One phenylalanine stands out on this target: it is the only aromatic residue in a site otherwise made of aliphatic side chains, acids and a few bases. The target is the C-terminal domain-containing protein of the transcription elongation factor GreA/GreB family from Pseudoclostridium thermosuccinogenes, and the binder is an antibody Fv. Nothing described here has been made or tested in a laboratory; the structures and the effects on binding are all computed.

Target: MGKKICLTRAMFEKVLEHLIRLEENKNRLIDEYYPEIGDERDKFIDFLSEYVNKIDGVVEDIRISDEADNEFPFVIIGSEVEIHDVDENEVFRYKLVTPYERDIANGHISFLSPMGKSLLLKKKGEDVSVKTPSGIYRYRIKKIEVV

Starting binder: VH: DVQLQESGPSLVKPSQTLSLTCSVTGDSKRYALWSWIRKFPGNRLEYMGYVFNKDNIFYNPSLKSRISITRDTSKNQYYLDLNSVTTEDTATYYCANGGFRYWGQGTLVTVSA VL: DIVLTQSPATLSVTPGNSVSLSCRASQSVGDNLHWYQQKSHESPRLLIKFASTLLSGIPSRFSGSGSGTDFTLSINSVETEDFGMYFCQQDNLSRPTFGGGTKLEIK

Predicted structure:
Amino acid sequence: MGKKICLTRAMFEKVLEHLIRLEENKNRLIDEYYPEIGDERDKFIDFLSEYVNKIDGVVEDIRISDEADNEFPFVIIGSEVEIHDVDENEVFRYKLVTPYERDIANGHISFLSPMGKSLLLKKKGEDVSVKTPSGIYRYRIKKIEVV
Amino acid sequence: DVQLQESGPSLVKPSQTLSLTCSVTGDSKRYALWSWIRKFPGNRLEYMGYVFNKDNIFYNPSLKSRISITRDTSKNQYYLDLNSVTTEDTATYYCANGGFRYWGQGTLVTVSA
Amino acid sequence: DIVLTQSPATLSVTPGNSVSLSCRASQSVGDNLHWYQQKSHESPRLLIKFASTLLSGIPSRFSGSGSGTDFTLSINSVETEDFGMYFCQQDNLSRPTFGGGTKLEIK
């Protein structure tokens, strides 16, 4: 059997609420961060549509359980992500948030940040690369949870 | 714009089945727990349950053996059936969805002989 | 079952003053606590989801705080349209339940 997404009822409702709020706020996000008409704005609009469609494509298959582990198959805004630096054997935890909710001290990173963009929509076990002035660093996604 | 409206009988006899319809205009179906809530005399609210799809339905355990919530996506309607009603089921019945952003007007159902 | 206890049962206030309404859960509900307003002859109106998230279209004089078992709805500078019933609701791991309500009335 394929692995089913299993959430508590509370976390399932948070996923649905996230979709509702994103639809309500998407024009504000577009206008604030990509105000100039052009390719980058169009790419962001397309990205938001893809993002919503990807989540919408799995919500019909979510199972509800009081004992759910709340794991999600890919990184979404509002999820907590555990990543492993393969070269240094270190583990990091981040929560992806909107730019309004950023709090670097508590590991809350914007989905628009370089790290956030690299993680968004990636799956458990997937390698992601982040460019820095000192080189390209590779991380592996170990766990994704709705919180 | 999403609008909900309850319809059905306002008077039901004890032991019968209370059947209500919620008609939805607008498109909120992909983000909706299609919910029924009732308000008893004395302002007590009770969450009755929801339907999302055939594999994701919730019924309040206090109503479990008597309640059925179903939907017809082609008609954009969902339904409440409450079996074996008593006078204690007298309440105003509401449908709600969209993360509880959208509510019907409410329909008072009186259970009386 | 998670019992939500709202206090006070009735709160009398002069318009322009600020108030706080309390909701206490019998066990932790995390942030899965929501606030509704219901005026006479109207349907419930969702104000706040997940303890502190204000819904679109709700005046900014409303705010929510708390987590776990103790929650507060605050109304800064009450207006005449704010009078009515206020309910909290939880939907954590147990079945959803509502509090008994607080009636906000003119002093």

The phenylalanine is Phe12, on a helix that also presents Arg9, Glu13, Leu16, Glu17 and Ile20. Nearby lie Asp56, Val59 and Glu60 on a second helix, and a loop with Ile62, Ile64 and Asp66. Binder residues carry the prefix H: or L: for the heavy or light chain; residues without a prefix are the target's. Numbering runs sequentially along each chain, not by an antibody scheme. In the starting model, H:Leu33 and H:Phe52 cover Phe12, H:Arg30 pairs with Asp56, H:Arg101 pairs with Glu17 and Glu24, and L:Asp31 pairs with Lys14. Each variant below is compared with the running best, which at first is this starting binder.

The first variant combines H:arginine 30 to isoleucine, in CDR-H1, with L:phenylalanine 50 to lysine, in CDR-L2. It is expected to reduce affinity, so the starting binder remains the running best. H:Arg30 lies against Asp56 and forms a salt bridge with it; H:Ile30 meets no target residue reliably. L:Phe50 covers Lys14 and Glu17, while L:Lys50 only grazes Met11. The pose also shifts. The lost charge pairing at Asp56 probably contributes, but the two mutations cannot be separated.

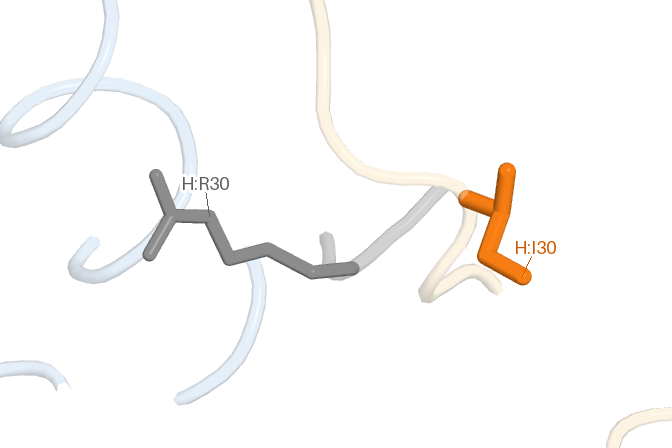
H:arginine 30 to isoleucine in close-up, with the old side chain gray, the new one orange, the old binder laid onto the new pose, and no target residue near enough to be drawn. These views use one predicted model apiece and draw its polar contacts as dashes; the description keeps to bonds found in a majority of the models.

Next come H:tyrosine 50 to glutamine, in CDR-H2, and L:leucine 54 to valine, in CDR-L2. Predicted affinity falls, and the variant is set aside. H:Gln50 keeps the hydrogen bond that H:Tyr50 makes to Arg9, so that bond cannot account for the drop. What glutamine lacks is the aromatic ring, which may matter here. L:Val54 loses a marginal contact with Arg21, and H:Leu33 no longer touches Glu13.

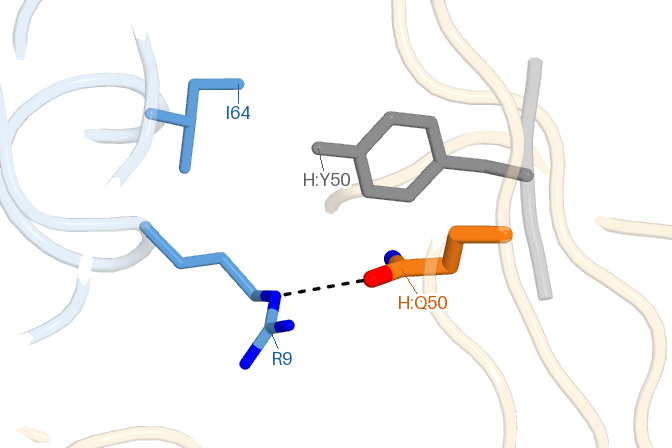
H:tyrosine 50 to glutamine in close-up, with the target's Arg9 and Ile64.

Two heavy-chain mutations follow: H:leucine 33 to tryptophan, in CDR-H1, and H:asparagine 56 to phenylalanine, in CDR-H2. By the model, this variant is far less likely to bind, and the running best is unchanged. H:Leu33 rests on Phe12, Glu13 and Leu16, and H:Asn56 on Ile64. The variant's pose is too uncertain for its contacts to be read. Both new side chains are much larger, so crowding is a reasonable suspicion, though the model cannot confirm it.

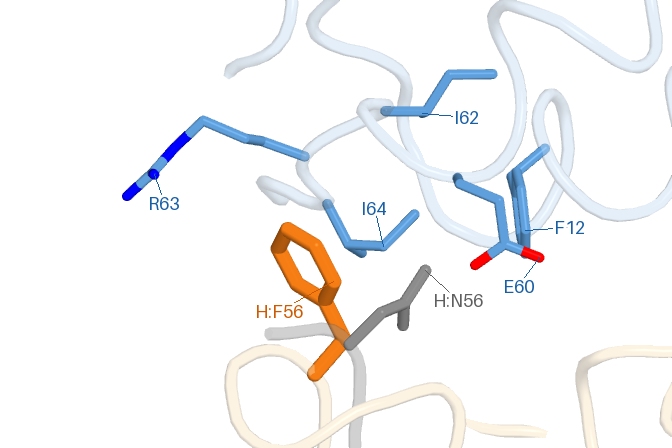
H:asparagine 56 to phenylalanine in close-up, laid onto the earlier design's pose, with the target's Phe12, Glu60, Ile62, Arg63 and Ile64.

The light chain alone changes in the next variant: L:serine 56 to threonine, in CDR-L2, and L:asparagine 92 to serine, in CDR-L3. Predicted affinity holds steady, and the running best stays in place. L:Ser56 has only a marginal contact with Glu24, whereas L:Thr56 forms a hydrogen bond with it. L:Ser92 keeps the slight touch on Ala10 that L:Asn92 had. One polar bond at the rim may simply add too little to register.

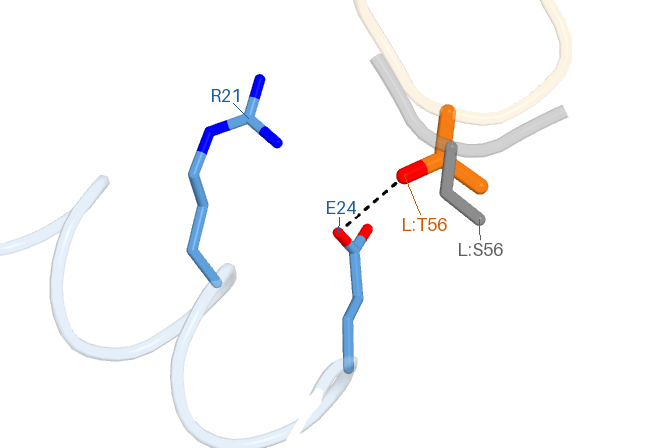
L:serine 56 to threonine in close-up, with the target's Arg21 and Glu24.

At the center of the site, H:phenylalanine 52 to histidine, in CDR-H2, is paired with L:asparagine 92 to aspartate. Predicted affinity falls sharply, and the variant is not kept. H:Phe52 lies firmly against Phe12, Val59 and Glu60; H:His52 makes only light contact there and with Ile62 and Ile64. L:Asp92 touches Ala10 as weakly as asparagine did. The backbones of H:Gly98 and H:Gly99 gain hydrogen bonds to Arg9 and Glu13, while H:Leu33 loses Glu13. The weaker packing of a more polar ring may contribute, but the contacts do not settle the cause.

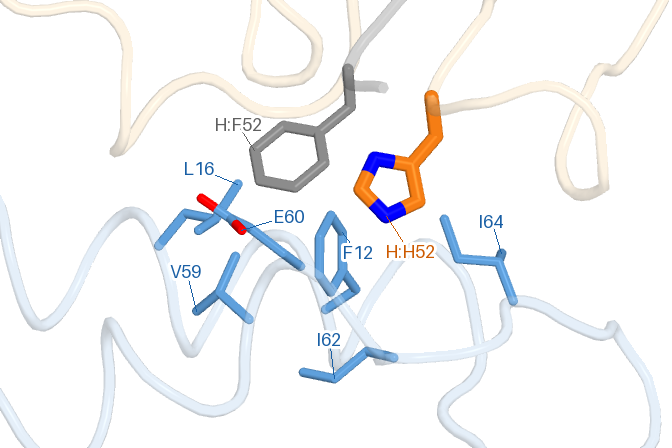
H:phenylalanine 52 to histidine in close-up, with the target's Phe12, Leu16, Val59, Glu60, Ile62 and Ile64.

Attention turns to the two third loops, with H:glycine 98 to aspartate, in CDR-H3, and L:aspartate 91 to isoleucine, in CDR-L3. Together they are expected to enhance affinity, and this variant becomes the running best. H:Asp98 touches Ile20 only slightly, as glycine did. L:Asp91 grazes Ala10 and Glu13, whereas L:Ile91 sits squarely against Ala10. H:Phe100 also gains Arg9, and L:Asn32 gains Ala10. Swapping an acid near Glu13 for a nonpolar side chain is a plausible source of the gain, though H:Asp98 may share in it.

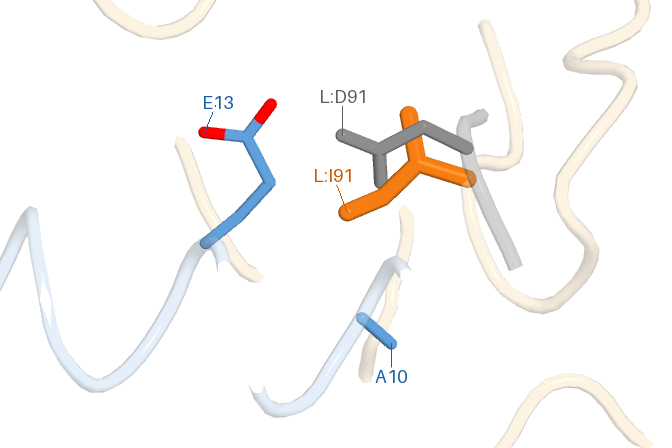
L:aspartate 91 to isoleucine in close-up, with the target's Ala10 and Glu13.

On this new background, H:arginine 30 to tyrosine is combined with L:isoleucine 91 to leucine. The variant is far less likely to bind, by the model, and the running best stands. H:Arg30 now touches Leu19 and Ile20 and pairs with Glu23 and Asp56; H:Tyr30 retains only Leu19. L:Leu91 has loose contacts with Arg9, Ala10 and Glu13 in place of isoleucine's firm one with Ala10. H:Asn53 loses its hydrogen bond to Glu60, and L:Lys49 its salt bridge with Glu17. Tyrosine carries no positive charge to offer the two acids, which probably explains part of the drop.

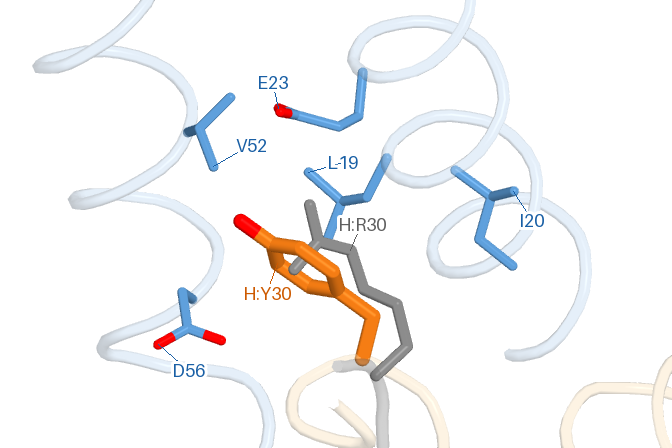
H:arginine 30 to tyrosine in close-up, with the target's Leu19, Ile20, Glu23, Val52 and Asp56.

The following variant carries H:tyrosine 31 to methionine, in CDR-H1, and L:phenylalanine 50 to tryptophan. It is expected to reduce affinity and is not carried forward. H:Tyr31 covers Val59 and Glu60, but H:Met31 rests on Leu19 instead. L:Phe50 lies against Glu13, Lys14 and Glu17; L:Trp50 forms a hydrogen bond with Glu17 and leans on Arg21 and Glu24. Because the binder settles into a different pose, these contacts do not show which mutation is responsible.

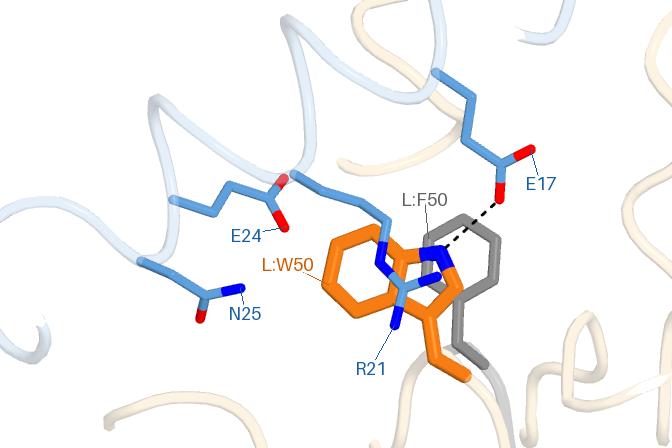
L:phenylalanine 50 to tryptophan in close-up, the old binder laid onto the new pose, with the target's Glu17, Arg21, Glu24 and Asn25.

Both mutations are again in the heavy chain: H:leucine 33 to isoleucine and H:aspartate 98 to phenylalanine. Predicted affinity falls, and the running best is retained. H:Leu33 reaches Arg9, Phe12 and Ile64, but H:Ile33 keeps only Phe12. H:Phe98 gains broad contact with Arg9, Phe12, Glu13 and Ile64, plus a backbone hydrogen bond to Arg9. New salt bridges link H:Asp55 to Lys4 and L:Lys49 to Glu13, while H:Asn53 loses its hydrogen bond to Glu60. With so much gained, the contacts do not explain the fall.

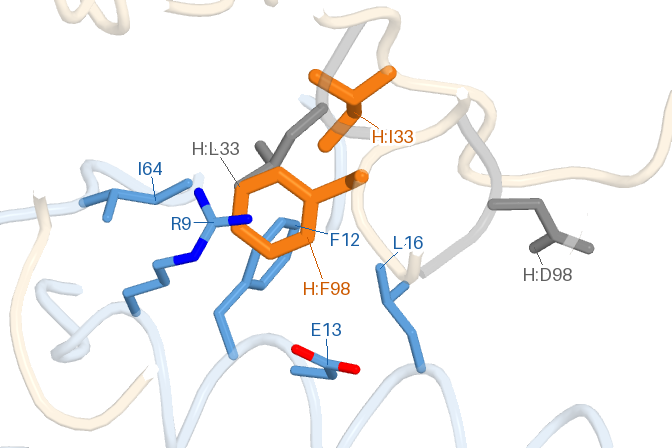
H:leucine 33 to isoleucine and H:aspartate 98 to phenylalanine in close-up, the old binder laid onto the new pose, with the target's Arg9, Phe12, Glu13, Leu16 and Ile64.

Position 50 returns with H:tyrosine 50 to isoleucine, joined by L:asparagine 32 to tyrosine, in CDR-L1. Predicted affinity drops sharply, and the variant is discarded. H:Tyr50 lies against Ile64; H:Ile50 barely reaches Arg9. L:Tyr32 keeps Ala10 and adds Met11. H:Leu33 gains Leu16, and H:Phe52 trades Glu60 for Arg9 and Ile64, but H:Asn53 loses its hydrogen bonds to both the backbone and side chain of Glu60. Isoleucine, like the glutamine tried earlier, cannot replace tyrosine's aromatic ring, which may be part of the problem.

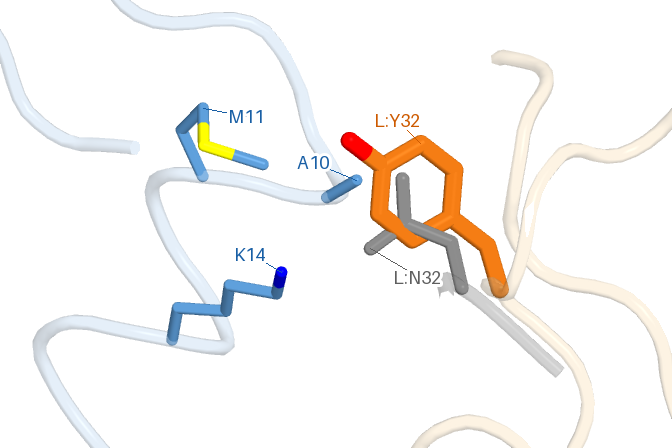
L:asparagine 32 to tyrosine in close-up, with the target's Ala10, Met11 and Lys14.

Now two established contacts are trimmed, by H:arginine 101 to glycine, in CDR-H3, and L:leucine 93 to threonine, in CDR-L3. Predicted affinity is essentially unchanged, so the running best does not move. H:Arg101 forms a salt bridge with Glu17 and covers Ile20, whereas H:Gly101 has no lasting contact. L:Leu93 sits against Asp66; L:Thr93 only brushes Asp66 and Arg9. A salt bridge at an exposed surface can cost nearly as much in lost water contacts as it returns, which would fit this result.

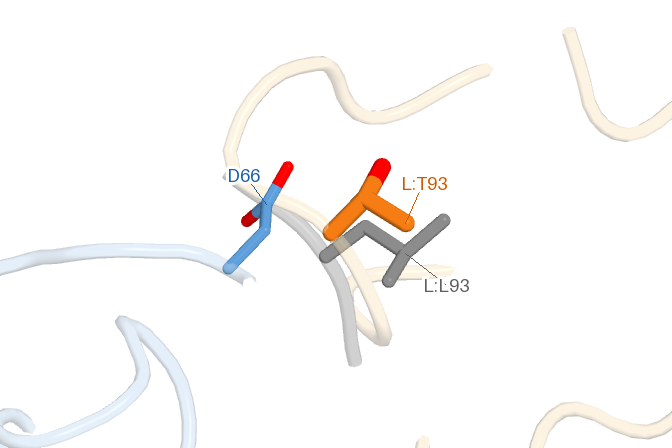
L:leucine 93 to threonine in close-up, with the target's Asp66.

The next pair is H:glycine 99 to valine, in CDR-H3, and L:aspartate 31 to asparagine, in CDR-L1. The variant is more likely to bind, by the model, and it becomes the running best. H:Gly99 merely grazes Glu13, but H:Val99 presses against Leu16 and Glu17. L:Asn31 gives up the salt bridge to Lys14, keeping a faint touch. H:Lys29 gains Ile20 and a salt bridge with Glu24, and H:Tyr31 gains Leu19, while H:Phe52 loses Glu60, H:Phe100 loses Arg9 and L:Lys49 loses Glu17. Valine's nonpolar contact with Leu16 is the likeliest contributor, though the mutations are not isolated.

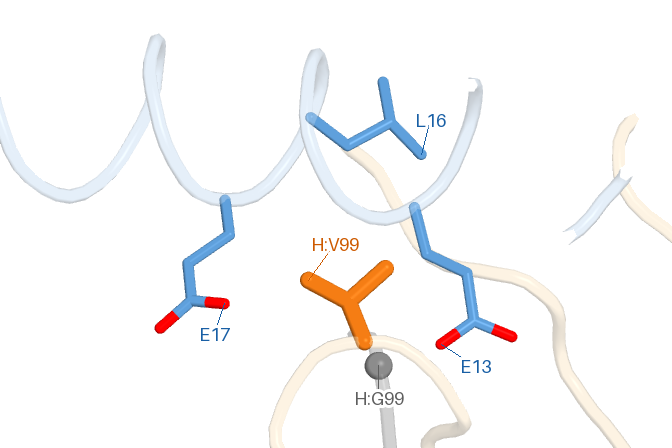
H:glycine 99 to valine in close-up, with the target's Glu13, Leu16 and Glu17.

Position 52 is revisited with H:phenylalanine 52 to tyrosine, alongside L:serine 94 to asparagine, in CDR-L3. Predicted affinity stays about level, and the running best is kept. H:Tyr52 still covers Phe12 and adds a hydrogen bond to the backbone of Val59. L:Asn94 preserves the backbone hydrogen bonds to Arg9 and Asp66 but loses the side-chain bond L:Ser94 makes to Asp66. One polar contact gained and one lost may roughly cancel.

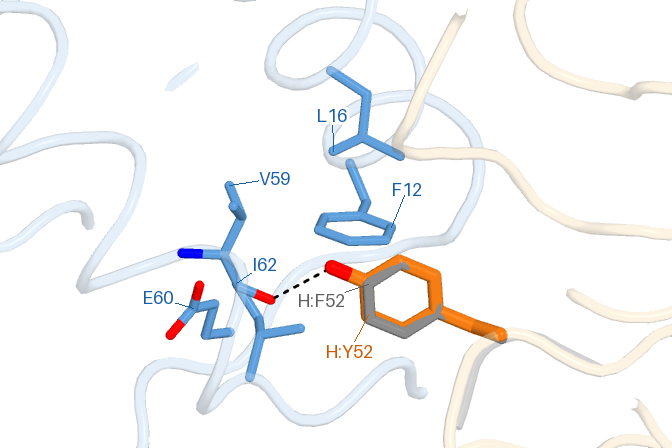
H:phenylalanine 52 to tyrosine in close-up, with the target's Phe12, Leu16, Val59, Glu60 and Ile62.

The same heavy-chain position then takes H:phenylalanine 52 to methionine, with L:isoleucine 91 to tyrosine. Predicted affinity falls sharply, and the variant goes no further. Yet H:Met52 touches Phe12, Val59 and Glu60, more than phenylalanine does, and L:Tyr91 adds Glu13 to Ala10. H:Leu33 gains Arg9 and Ile64, and H:Tyr47 gains Arg9. Against that, H:Lys29 loses Ile20 and Glu24, and H:Tyr50 loses Ile64. These exchanges do not account for so large a drop.

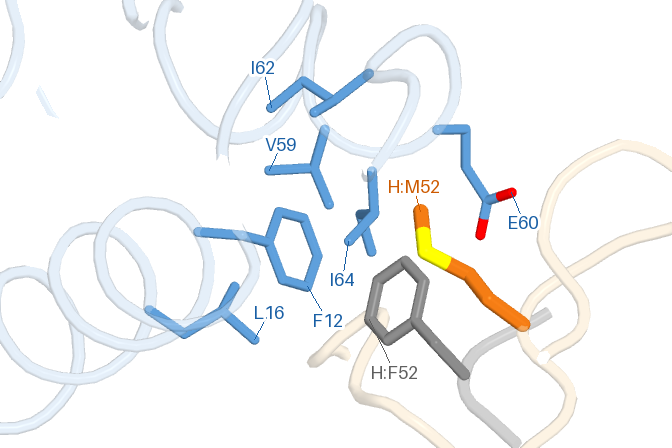
H:phenylalanine 52 to methionine in close-up, with the target's Phe12, Leu16, Val59, Glu60, Ile62 and Ile64.

A charge enters the center in H:leucine 33 to glutamate, paired with L:asparagine 31 to phenylalanine. The variant is expected to reduce affinity severely, leaving the running best as it is. H:Leu33 rests on Phe12; H:Glu33 instead forms a salt bridge with Arg9. L:Phe31 finds no dependable contact. New salt bridges join H:Asp55 to Lys4 and H:Arg101 to Glu17, and H:Val99 gains Glu13, but H:Lys29 loses Ile20 and Glu24, and H:Asn53 loses Glu60. Placing a charge where a nonpolar side chain met Phe12 probably costs more than the new pairing returns.

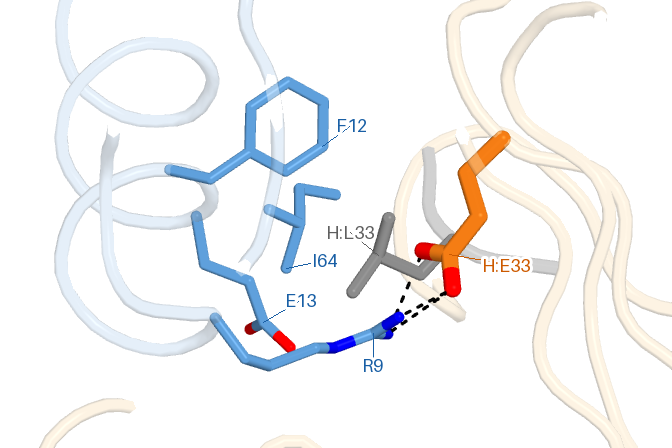
H:leucine 33 to glutamate in close-up, with the target's Arg9, Phe12, Glu13 and Ile64.

Another variant joins H:phenylalanine 52 to aspartate with L:serine 94 to arginine. Predicted affinity is much the same, and the running best is not replaced. H:Asp52 abandons Phe12 without a stable substitute. L:Arg94 keeps the backbone hydrogen bonds to Arg9 and Asp66 and covers Ile64. The pose shifts: H:Arg30 gains Leu19, H:Ala32 gains Val59 and H:Lys54 gains Glu60, while H:Lys29 loses Ile20 and Glu24 and H:Tyr31 loses Leu19. The new contacts may offset the lost ones, so this result does not show that aspartate alone is harmless.

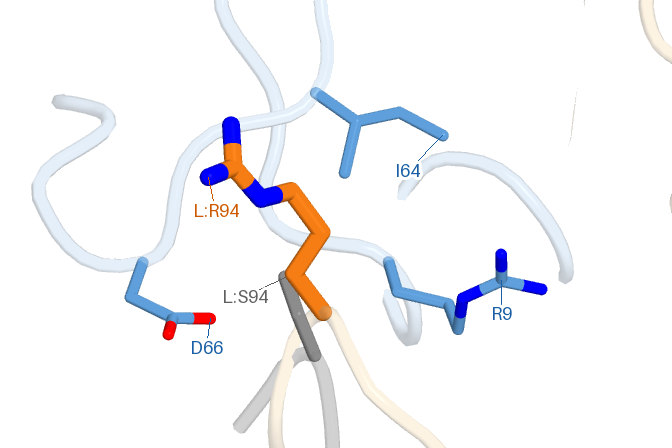
L:serine 94 to arginine in close-up, with the target's Arg9, Ile64 and Asp66.

The best design overall is therefore the variant that introduced H:Val99 and L:Asn31 on top of H:Asp98 and L:Ile91. Its predicted affinity is higher than the starting binder's, and its interface is modelled with confidence. In it, H:Asp98 forms a salt bridge with Arg9, and H:Arg101 pairs with Glu13.

Final binder: VH: DVQLQESGPSLVKPSQTLSLTCSVTGDSKRYALWSWIRKFPGNRLEYMGYVFNKDNIFYNPSLKSRISITRDTSKNQYYLDLNSVTTEDTATYYCANDVFRYWGQGTLVTVSA VL: DIVLTQSPATLSVTPGNSVSLSCRASQSVGNNLHWYQQKSHESPRLLIKFASTLLSGIPSRFSGSGSGTDFTLSINSVETEDFGMYFCQQINLSRPTFGGGTKLEIK

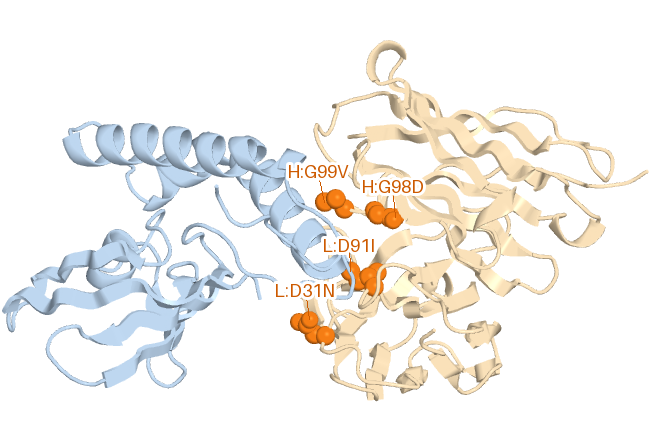
The whole final complex, with the target pale blue, the binder pale orange, and the side chains that differ from the start shown as orange spheres.

For this target, the predictions favor a nonpolar center ringed by well-placed charge and polarity. Position H:33, over Phe12, favors leucine: tryptophan, isoleucine and glutamate all appear in weaker variants, though never alone. H:50 favors tyrosine, beside Arg9 and Ile64, over glutamine or isoleucine. H:30 favors arginine, which can answer Asp56; both uncharged replacements accompany losses. H:52 is less clear. Phenylalanine and tyrosine both serve, histidine and methionine coincide with steep drops, and aspartate is tolerated only in company with L:Arg94 and a shifted pose.

In the third loops, small nonpolar additions look most useful: valine at H:99 against Leu16, and isoleucine at L:91 against Ala10. Each arrived with a partner, so the credit remains shared. H:101 and L:93 seem able to give up contacts at little cost, and L:56 and L:94 accept polar changes without clear benefit. The predictions advise against burying a charge over Phe12, forcing large rings into H:33 or H:56, or giving up the arginine that faces Asp56. They also caution against counting contacts as proof, since several variants gain them and are still expected to bind less well.